Student: The target is an ACB domain-containing protein from Chrysomelidae, possibly just one domain of it: MLFMGVYYQSEQEKKFKTACETARKLSKRTPNNEVIELYSLYKQATVGNINVAKPADEFARKKWEAWHSKRGVTVNKAKEQYVAKVKYLSGVYT

The starting binder is a nanobody, numbered sequentially along its chain and not by an antibody scheme: EVQLVESGGGLVQTGDSLRLSCAASGSNFEIGSMAWFRQAPGKQRELVARVSSGGITKYADFAKVRFTISRDTAKQTVYLQMSSLRPEDTAVYYCAVDTFRGDYWGQGTQVTVSS

In silico complex, binder last:
Amino acid sequence: MLFMGVYYQSEQEKKFKTACETARKLSKRTPNNEVIELYSLYKQATVGNINVAKPADEFARKKWEAWHSKRGVTVNKAKEQYVAKVKYLSGVYT
Amino acid sequence: EVQLVESGGGLVQTGDSLRLSCAASGSNFEIGSMAWFRQAPGKQRELVARVSSGGITKYADFAKVRFTISRDTAKQTVYLQMSSLRPEDTAVYYCAVDTFRGDYWGQGTQVTVSS
């Protein structure tokens, strides 16, 4: 049981890293709202819950709100959602 | 992909002024902060100035008096007005932009200030 848990986490990490590489190559036709969703999942997956105050600057605030929307999603769940979203987007927007 | 094209560098004398420009082109997606960095031979790359999408600026201490950053949002272009140039300002100047897809960097433009 202990080794099965480690195996699943290692496999998840490999899938997450592969998805990050695929995301760098996503079509420019990918809608902005989907790119923002990927950003939010990436921050939650790599840092966890948002840990900075809401900024005043409009662009920085959009990044903050996107990440904040994922507060409470576990790191592992955020990685799963990120992988699924990248797979979907890379298939639909070519 | 965002493409960043820097221009305005060159060889000048102590006391001269230069205006650097960096135009962001490519996909029509949001650009946040735009910034200038510089790197002199044998030194680490360092921030010169940054301007947010809302126009908020930040300067390195060495740049506060002599340099002015500005941006033209319609052209997606950032400028660095450099005045009273000194030999220690000699470096490659890079522009950088912040996006939801990560940071993008230009190729750099050489500024050389002779005595």
């Amino acid at each position: 049981m202990l080794f099965m848990g480690v195996y699943y986490q290692s496999e998840q990490e490999k899938k997450f890293k592969t998805a990050c590489e695929t995301a760098r190559k996503l079509s420019k036709r990918t809608p902005n709202n989907e790119v923002i969703e990927l950003y939010s999942l990436y921050k939650q997956a790599t840092v966890g819950n948002i840990n900075v105050a809401k900024p005043a600057d409009e662009f920085a605030r959009k990044k903050w709100e996107a990440w904040h929307s994922k507060r409470g999603v576990t790191v592992n769940k955020a990685k799963e959602q990120y992988v699924a979203k990248v797979k979907y987007l890379s298939g639909v927007y070519t | 992909e965002v493409q960043l094209v820097e221009s305005g560098g060159g060889l000048v004398q102590t006391g001269d002024s230069l205006r650097l420009s960096c135009a962001a082109s490519g996909s029509n997606f949001e650009i946040g902060s735009m910034a200038w960095f510089r790197q002199a031979p044998g030194k680490q790359r360092e921030l010169v100035a940054r301007v947010s999408s809302g126009g908020i600026t930040k300067y390195a201490d060495f740049a506060k008096v002599r340099f002015t950053i500005s941006r033209d949002t319609a052209k997606q272009t950032v400028y660095l007005q450099m005045s009273s140039l000194r030999p220690e300002d000699t470096a490659v100047y890079y522009c950088a932009v912040d996006t939801f897809r990560g940071d993008y960097w230009g190729q750099g433009t050489q500024v050389t200030v002779s005595s």

How does it sit on the target?

Tutor: All structures and binding effects here are model predictions, and experiments might show otherwise. In the binder's CDR3, Phe100 nestles among target Ile36, Tyr39, Phe59, Lys62 and Lys63. Binder Asp98 forms a salt bridge with target Lys63, which also hydrogen-bonds to the backbone of binder Thr99. Binder Arg101 lies against target Val35 and bonds to the target backbone at Leu26 and Ser27. In CDR1, Glu30 rests on target Phe59 and pairs with Lys62, while CDR2's Ser52 and Gly54 hydrogen-bond to target Asp57. Each design is compared with the best so far, the parent sequence.

Student: Is predicted binding diminished in the p.Gly32Gln design?

Tutor: Yes, greatly diminished. Gly32 in CDR1 only grazes target Phe59, and with glutamine the binder has no reliable placement. There may be little room for a side chain, or the loop may need glycine's backbone freedom.

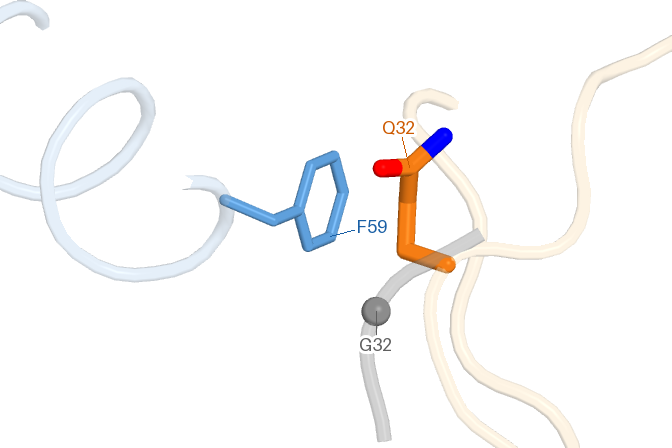
The p.Gly32Gln edit beside target Phe59, with the old side chain gray, the new one orange and target residues blue. Only one of the repeated predictions is pictured each time, with dashes for its possible hydrogen bonds; the description keeps to bonds found in a majority of the models.

Student: What's the predicted effect of p.Phe100Tyr on binding?

Tutor: Negative. Tyrosine still meets target Ile36, Phe59 and Lys63, but not Tyr39 or Lys62. The binder's Glu30 salt bridge and Thr99 hydrogen bond also go. The added hydroxyl seems to suit this largely nonpolar pocket poorly.

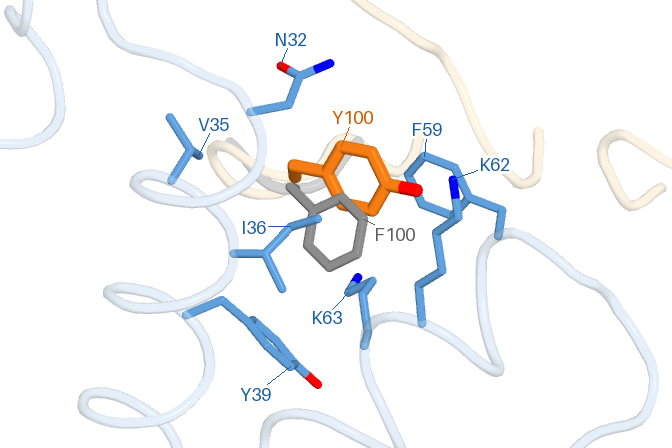
The p.Phe100Tyr edit among target Ile36, Tyr39, Phe59, Lys62 and Lys63.

Student: Imagine a design differing from the parent sequence only by p.Gly32Trp/p.Ser52His. How would its affinity compare?

Tutor: Much lower predicted affinity. Binder Gly32 sits by target Phe59 and binder Ser52 hydrogen-bonds to target Asp57, but with both enlarged, no dependable complex emerges. Crowding is plausible, though neither edit can be singled out.

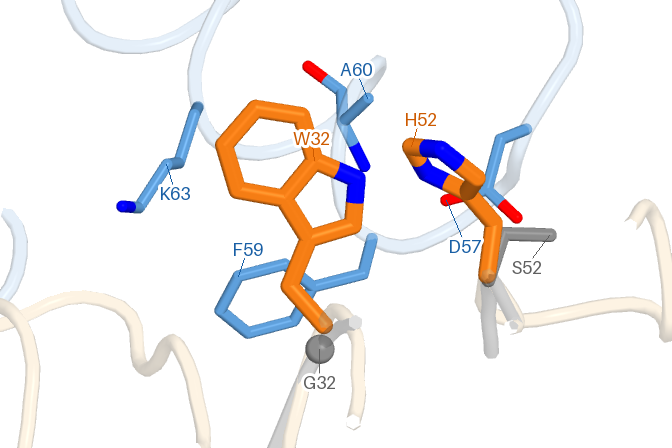
The p.Gly32Trp/p.Ser52His design laid onto the parent's pose, near target Asp57, Phe59, Ala60 and Lys63.

Student: If you tried p.Ile31Leu, what would you anticipate for binding?

Tutor: Essentially no predicted change, so the parent sequence stays. Either side chain at this CDR1 position merely brushes target Phe59, so moving its branch point probably matters little.

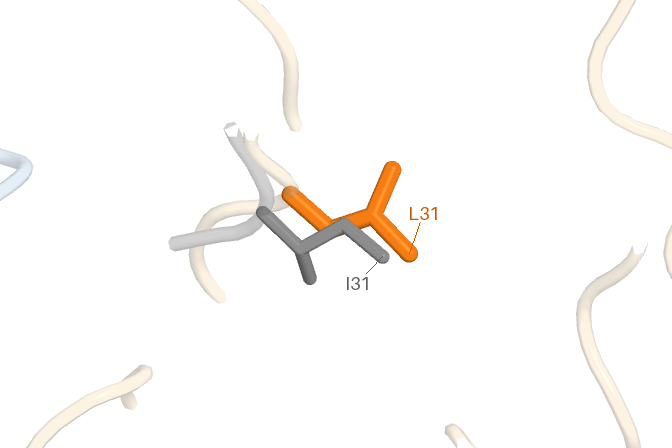
The p.Ile31Leu edit, with no target residue near enough to draw.

Student: How does p.Ser53Arg/p.Arg101Leu fare against the target?

Tutor: It is predicted to fare better, and becomes the parent sequence. Binder Arg53 leans on target Phe59, which serine scarcely reaches. Binder Leu101 gives up arginine's bonds to target Leu26 and Ser27, but fits against Ala23 and Val35, a natural setting for a hydrophobic group, and its backbone bonds to target Arg24.

Binder Phe29 now meets target Thr30 and Val35. Binder Glu30 leaves target Phe59 and bonds to Asn32, while binder Ser52 loses its bond to target Asp57. This design alone can't apportion the credit.

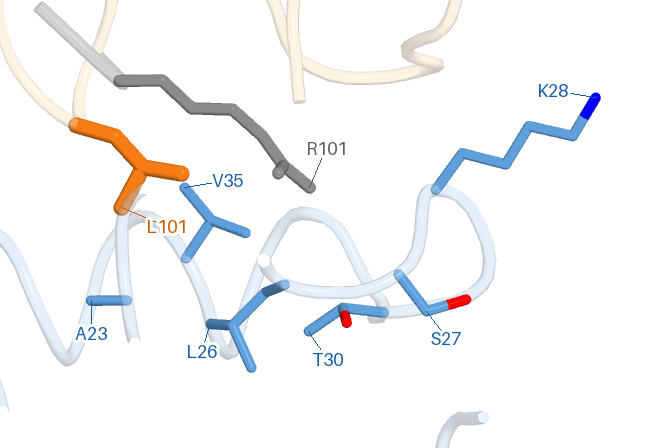
The p.Arg101Leu edit near target Ala23, Leu26, Ser27 and Val35.

Student: Is binding expected to be diminished with p.Asn28Tyr/p.Gly32Ser?

Tutor: Yes, sharply, and the binder's position becomes uncertain. Tyrosine may disrupt the hydrogen bond from binder Asn28 to the backbone of target Lys28, or even serine may be too much in place of binder Gly32.

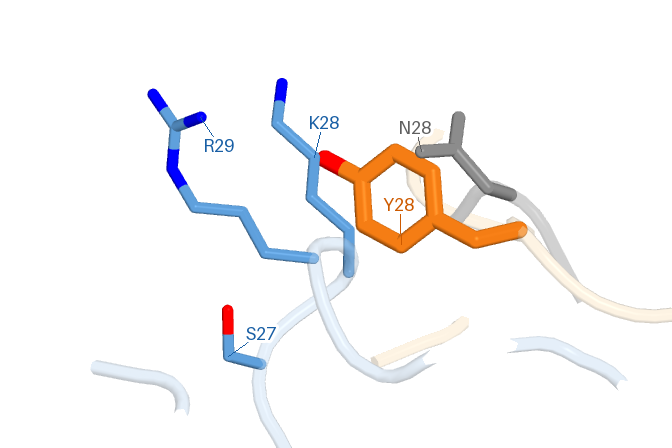
The p.Asn28Tyr edit laid onto the parent's pose, beside target Ser27, Lys28 and Arg29.

Student: Briefly, what's the modelled effect of p.Gly102Leu?

Tutor: Strongly negative. Leucine in CDR3 presses on target Arg24, which glycine hardly touches. However, binder Glu30 loses target Asn32, and binder Asn28 moves its hydrogen bond from the target backbone at Lys28 to Leu26. These shifts don't readily explain so large a drop; perhaps the loop needs glycine's flexibility.

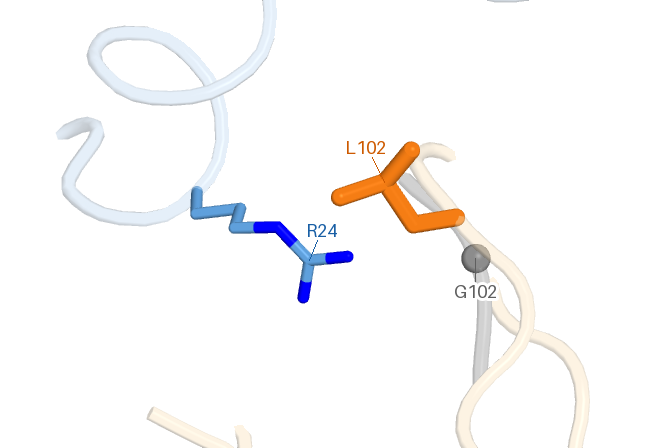
The p.Gly102Leu edit beside target Arg24.

Student: Suppose the only difference from the parent sequence is p.Glu30Gln. How would affinity compare?

Tutor: Lower, by prediction. Binder Glu30 makes a salt bridge with target Lys62 and a hydrogen bond with Asn32, whereas glutamine only skims them. As the two side chains are similar in size, the negative charge is probably what counts.

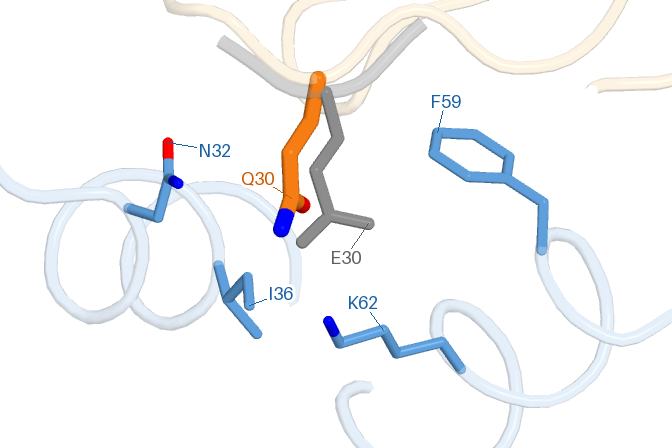
The p.Glu30Gln edit near target Asn32, Ile36, Phe59 and Lys62.

Student: What outcome would you anticipate from p.Asp98Ile?

Tutor: A steep decline in predicted binding. Binder Asp98 touches target Phe59 and pairs with Lys63; with isoleucine, no trustworthy arrangement appears. Losing the charge could be responsible, as could a branched side chain distorting CDR3.

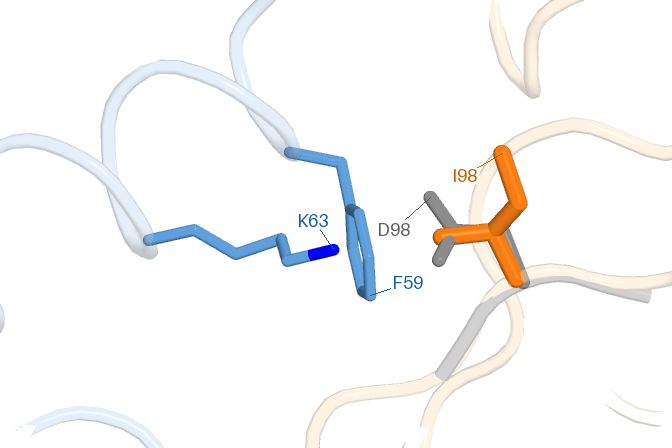
The p.Asp98Ile edit beside target Phe59 and Lys63.

Student: How does p.Phe29Asn/p.Leu101Asp fare compared with the parent sequence?

Tutor: Far worse in the predictions, with no settled docking. Binder Phe29 covers target Leu26, Lys28, Thr30 and Val35, and binder Leu101 covers target Ala23 and Val35. Polar replacements would shed water there for little return, though their separate effects are unknown.

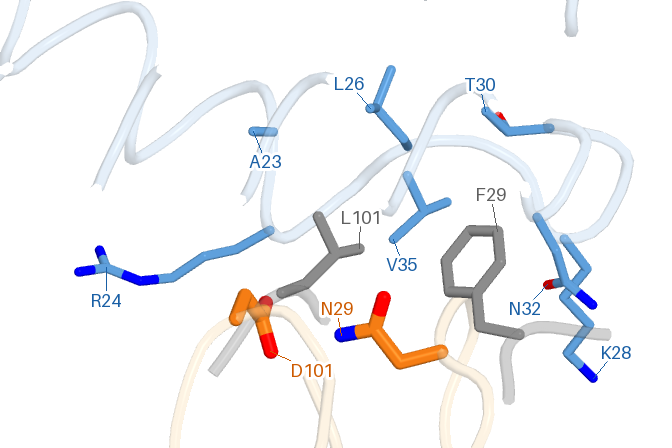
The p.Phe29Asn/p.Leu101Asp edits near target Ala23, Leu26, Lys28, Thr30 and Val35.

Student: Does p.Leu101Phe/p.Tyr104Phe diminish predicted binding?

Tutor: Yes, it does. Binder Phe101 adds packing against target Arg24 and Leu26. Binder Phe104 still lies on target Arg24 but, lacking the hydroxyl, loses tyrosine's bond to its backbone. Binder Asp103 also loses its bond to that arginine, and binder Phe29 leaves target Thr30. The extra packing apparently fails to repay those losses.

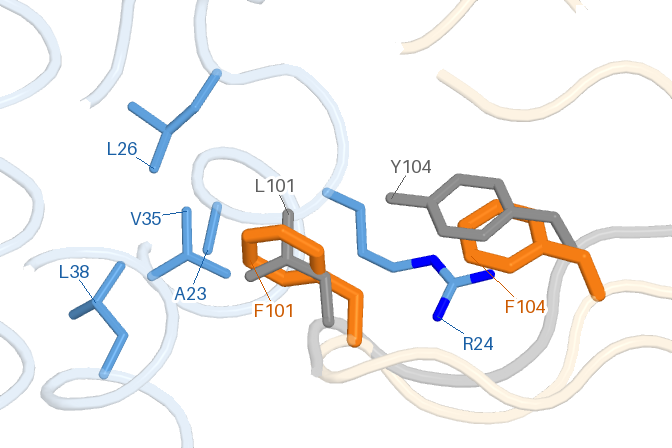
The p.Leu101Phe/p.Tyr104Phe edits near target Ala23, Arg24, Leu26, Val35 and Leu38.

Student: In a word or two, what's the computed effect of p.Phe100Ile?

Tutor: Very negative. Isoleucine reaches target Val35 and retains Ile36, Tyr39 and Lys63, but loses Phe59 and Lys62. Binder Glu30 also parts from target Asn32. Hydrophobicity alone seems insufficient: taken with the tyrosine result, this suggests the pocket prefers a flat ring with no polar tip.

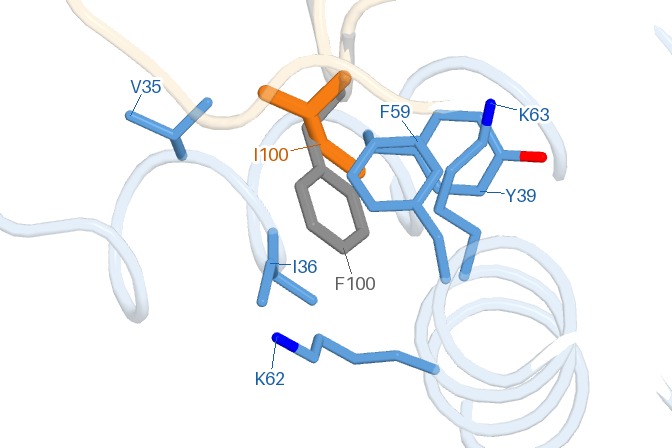
The p.Phe100Ile edit among target Val35, Ile36, Tyr39, Phe59, Lys62 and Lys63.

Student: Picture the parent sequence with p.Glu30Trp/p.Asp98Val. How would its affinity compare?

Tutor: Much lower expected affinity, with no convincing fit. The edits remove the acids that pair with target Lys62 and Lys63. That agrees with the earlier setbacks from replacing either acid alone.

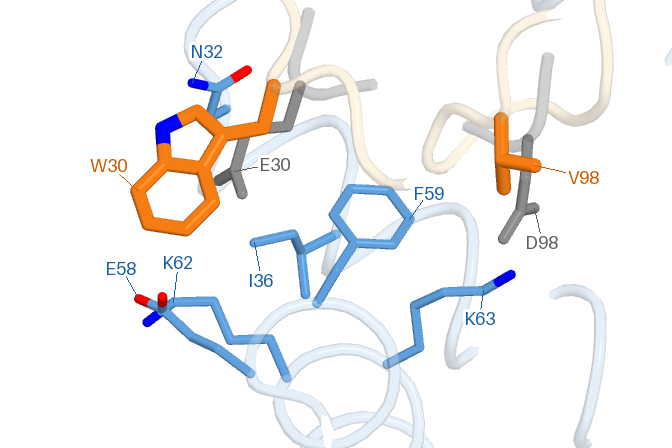
The p.Glu30Trp/p.Asp98Val edits near target Asn32, Phe59, Lys62 and Lys63.

Student: If you tried p.Asp103Lys, what would you anticipate?

Tutor: An improvement in predicted binding, and this becomes the parent sequence. Binder residue 103 bonds to target Arg24 through its backbone either way. In CDR1, Asn28 moves its hydrogen bond from target Lys28 to Arg29 and packs there, Phe29 trades target Thr30 for Ser27, and Glu30 loses its packing on target Asn32. The lysine gains no contact itself, so the benefit may be indirect.

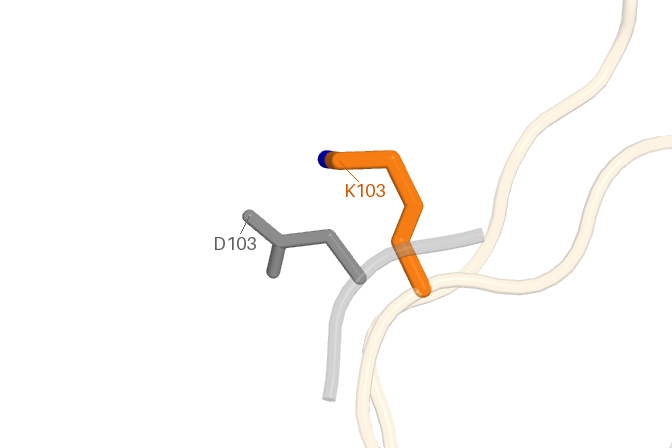
The p.Asp103Lys edit, with no target residue near enough to draw.

Student: How does the p.Ser27Gly/p.Tyr104Arg design fare?

Tutor: It is predicted to fare much worse, and can't be placed reliably. Binder Ser27 only grazes target Lys28, whereas binder Tyr104 lies on target Arg24 and bonds to its backbone. A second arginine there could be repelled, although the glycine might also loosen CDR1.

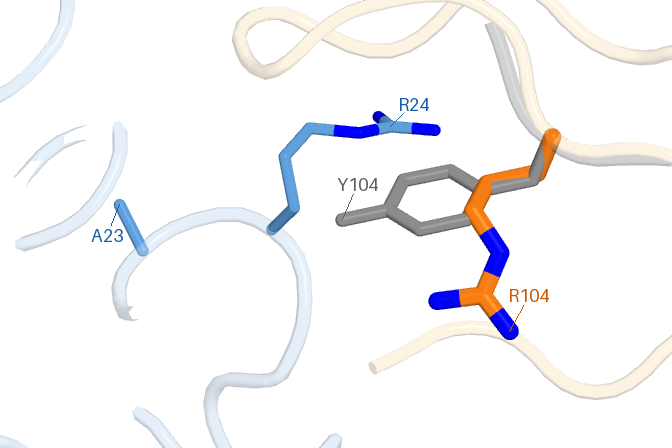
The p.Tyr104Arg edit laid onto the parent's pose, beside target Ala23 and Arg24.

Student: Is modelled binding diminished with p.Asp98Gly/p.Tyr104Glu?

Tutor: Yes, severely, leaving no clear binding mode. The binder gives up both the acid facing target Lys63 and the ring on target Arg24. Glutamate could in principle pair with that arginine, but it doesn't rescue this combination.

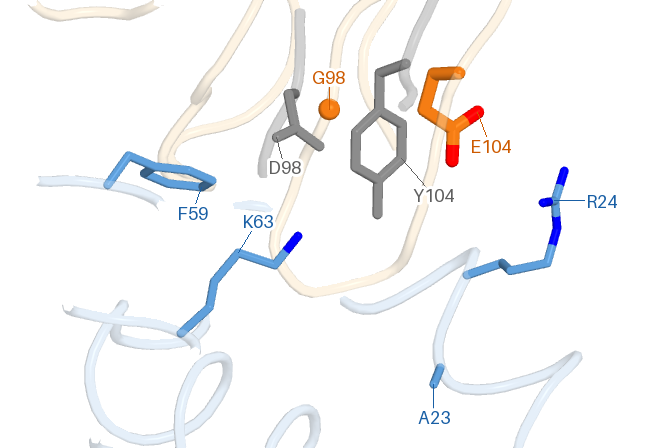
The p.Asp98Gly/p.Tyr104Glu edits near target Ala23, Arg24, Phe59 and Lys63.

Student: What's the predicted effect of p.Asp98Ser/p.Leu101Ile, in short?

Tutor: Heavily negative, with the complex left ill-defined. Serine can't reproduce the salt bridge to target Lys63. Isoleucine stays hydrophobic but may fit target Val35 and Leu38 less well than leucine. Earlier designs cast suspicion on losing binder Asp98, without clearing the other edit.

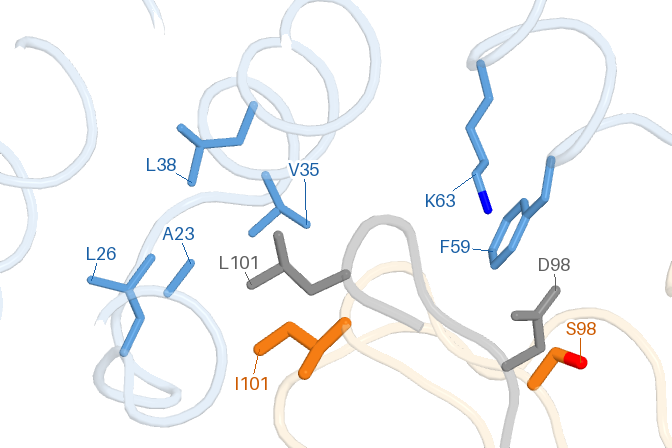
The p.Asp98Ser/p.Leu101Ile edits near target Val35, Leu38, Phe59 and Lys63.

Student: Imagine changing only p.Gly26Phe/p.Asp98Gly. How would affinity compare with the parent sequence?

Tutor: Far lower, as computed. Binder Gly26 brushes target Lys28, and phenylalanine finds no lasting partner. Binder Gly98 loses the salt bridge to target Lys63 and just skims Phe59. Binder Glu1 also lets go of target Lys25 and Leu26, and binder Asn28 loses its backbone bond with target Lys28. Either edit could contribute.

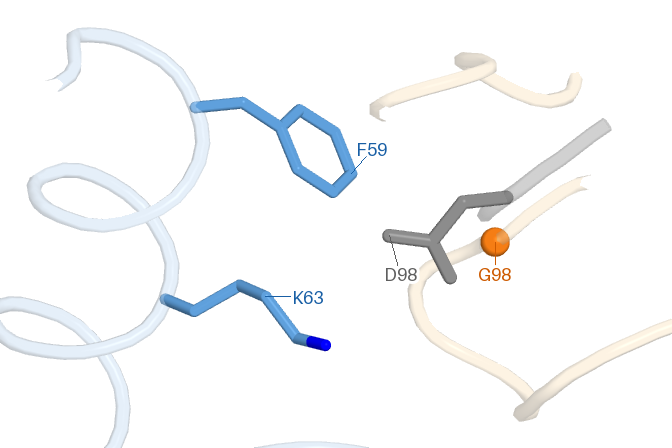
The p.Asp98Gly edit beside target Phe59 and Lys63.

Student: What would you anticipate from p.Arg53Ser?

Tutor: A predicted improvement, making this the parent sequence. Binder Arg53 rests on target Phe59 and forms a salt bridge with Glu58, but also sits near the target's positive Lys62. The restored serine hardly touches Phe59, so relief from repulsion may outweigh the lost contacts. This suggests that p.Arg101Leu drives the earlier paired gain.

Binder Phe29 also leaves target Ser27, and the salt bridge from binder Asp98 to target Lys63 disappears. That bridge therefore may not be the whole reason the aspartate matters.

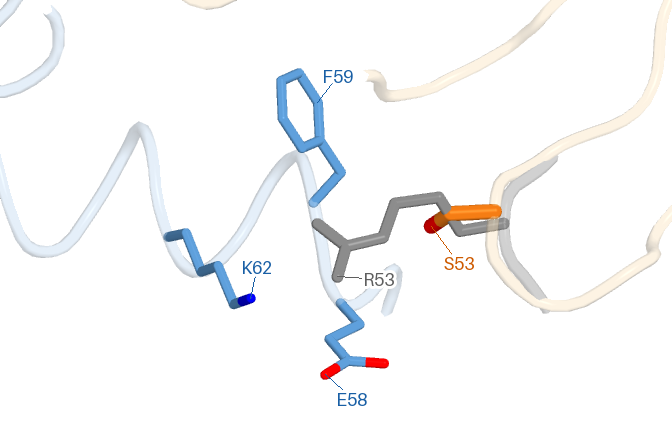
The p.Arg53Ser edit near target Glu58, Phe59 and Lys62.

Student: Which design is best overall?

Tutor: That one, which carries p.Arg101Leu/p.Asp103Lys and is predicted to bind far better than the start, with a confidently modelled interface: EVQLVESGGGLVQTGDSLRLSCAASGSNFEIGSMAWFRQAPGKQRELVARVSSGGITKYADFAKVRFTISRDTAKQTVYLQMSSLRPEDTAVYYCAVDTFLGKYWGQGTQVTVSS

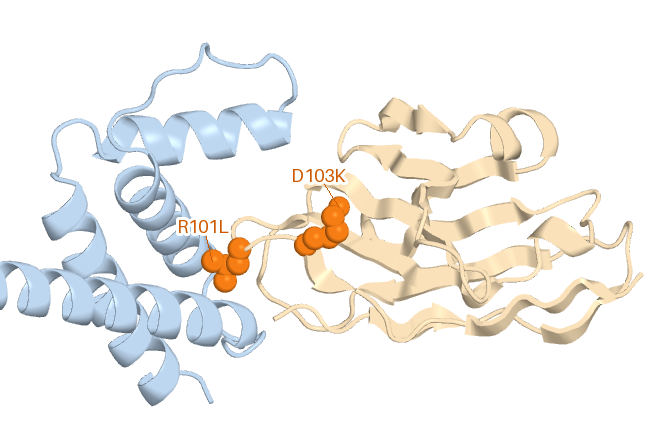
The whole final complex, with the target pale blue, the binder pale orange and the side chains from p.Arg101Leu/p.Asp103Lys as orange spheres.

Student: So what does this target want from a binder?

Tutor: The predictions favor a hydrophobic center with polar contacts around it. In CDR3, that means phenylalanine at 100 for the pocket around target Ile36, Tyr39 and Phe59, leucine at 101 against target Val35 and Leu38, and probably tyrosine at 104 to lie on and bond with target Arg24. Lysine is preferred to aspartate at binder position 103, for reasons the contacts leave open.

In CDR1, they favor glutamate at 30 for target Lys62 and Asn32. Binder Phe29 packs against target Lys28 and Val35, while binder Asn28 and framework Glu1 hold the target's backbone, though no design isolates those roles.

They also favor keeping the binder's Asp98, Gly32 and Gly102, and serine over arginine at 53, near target Lys62. They argue against removing the acids at 30 and 98, adding side chains at those glycines, or making the hydrophobic center polar. An extra contact can still leave predicted binding weaker.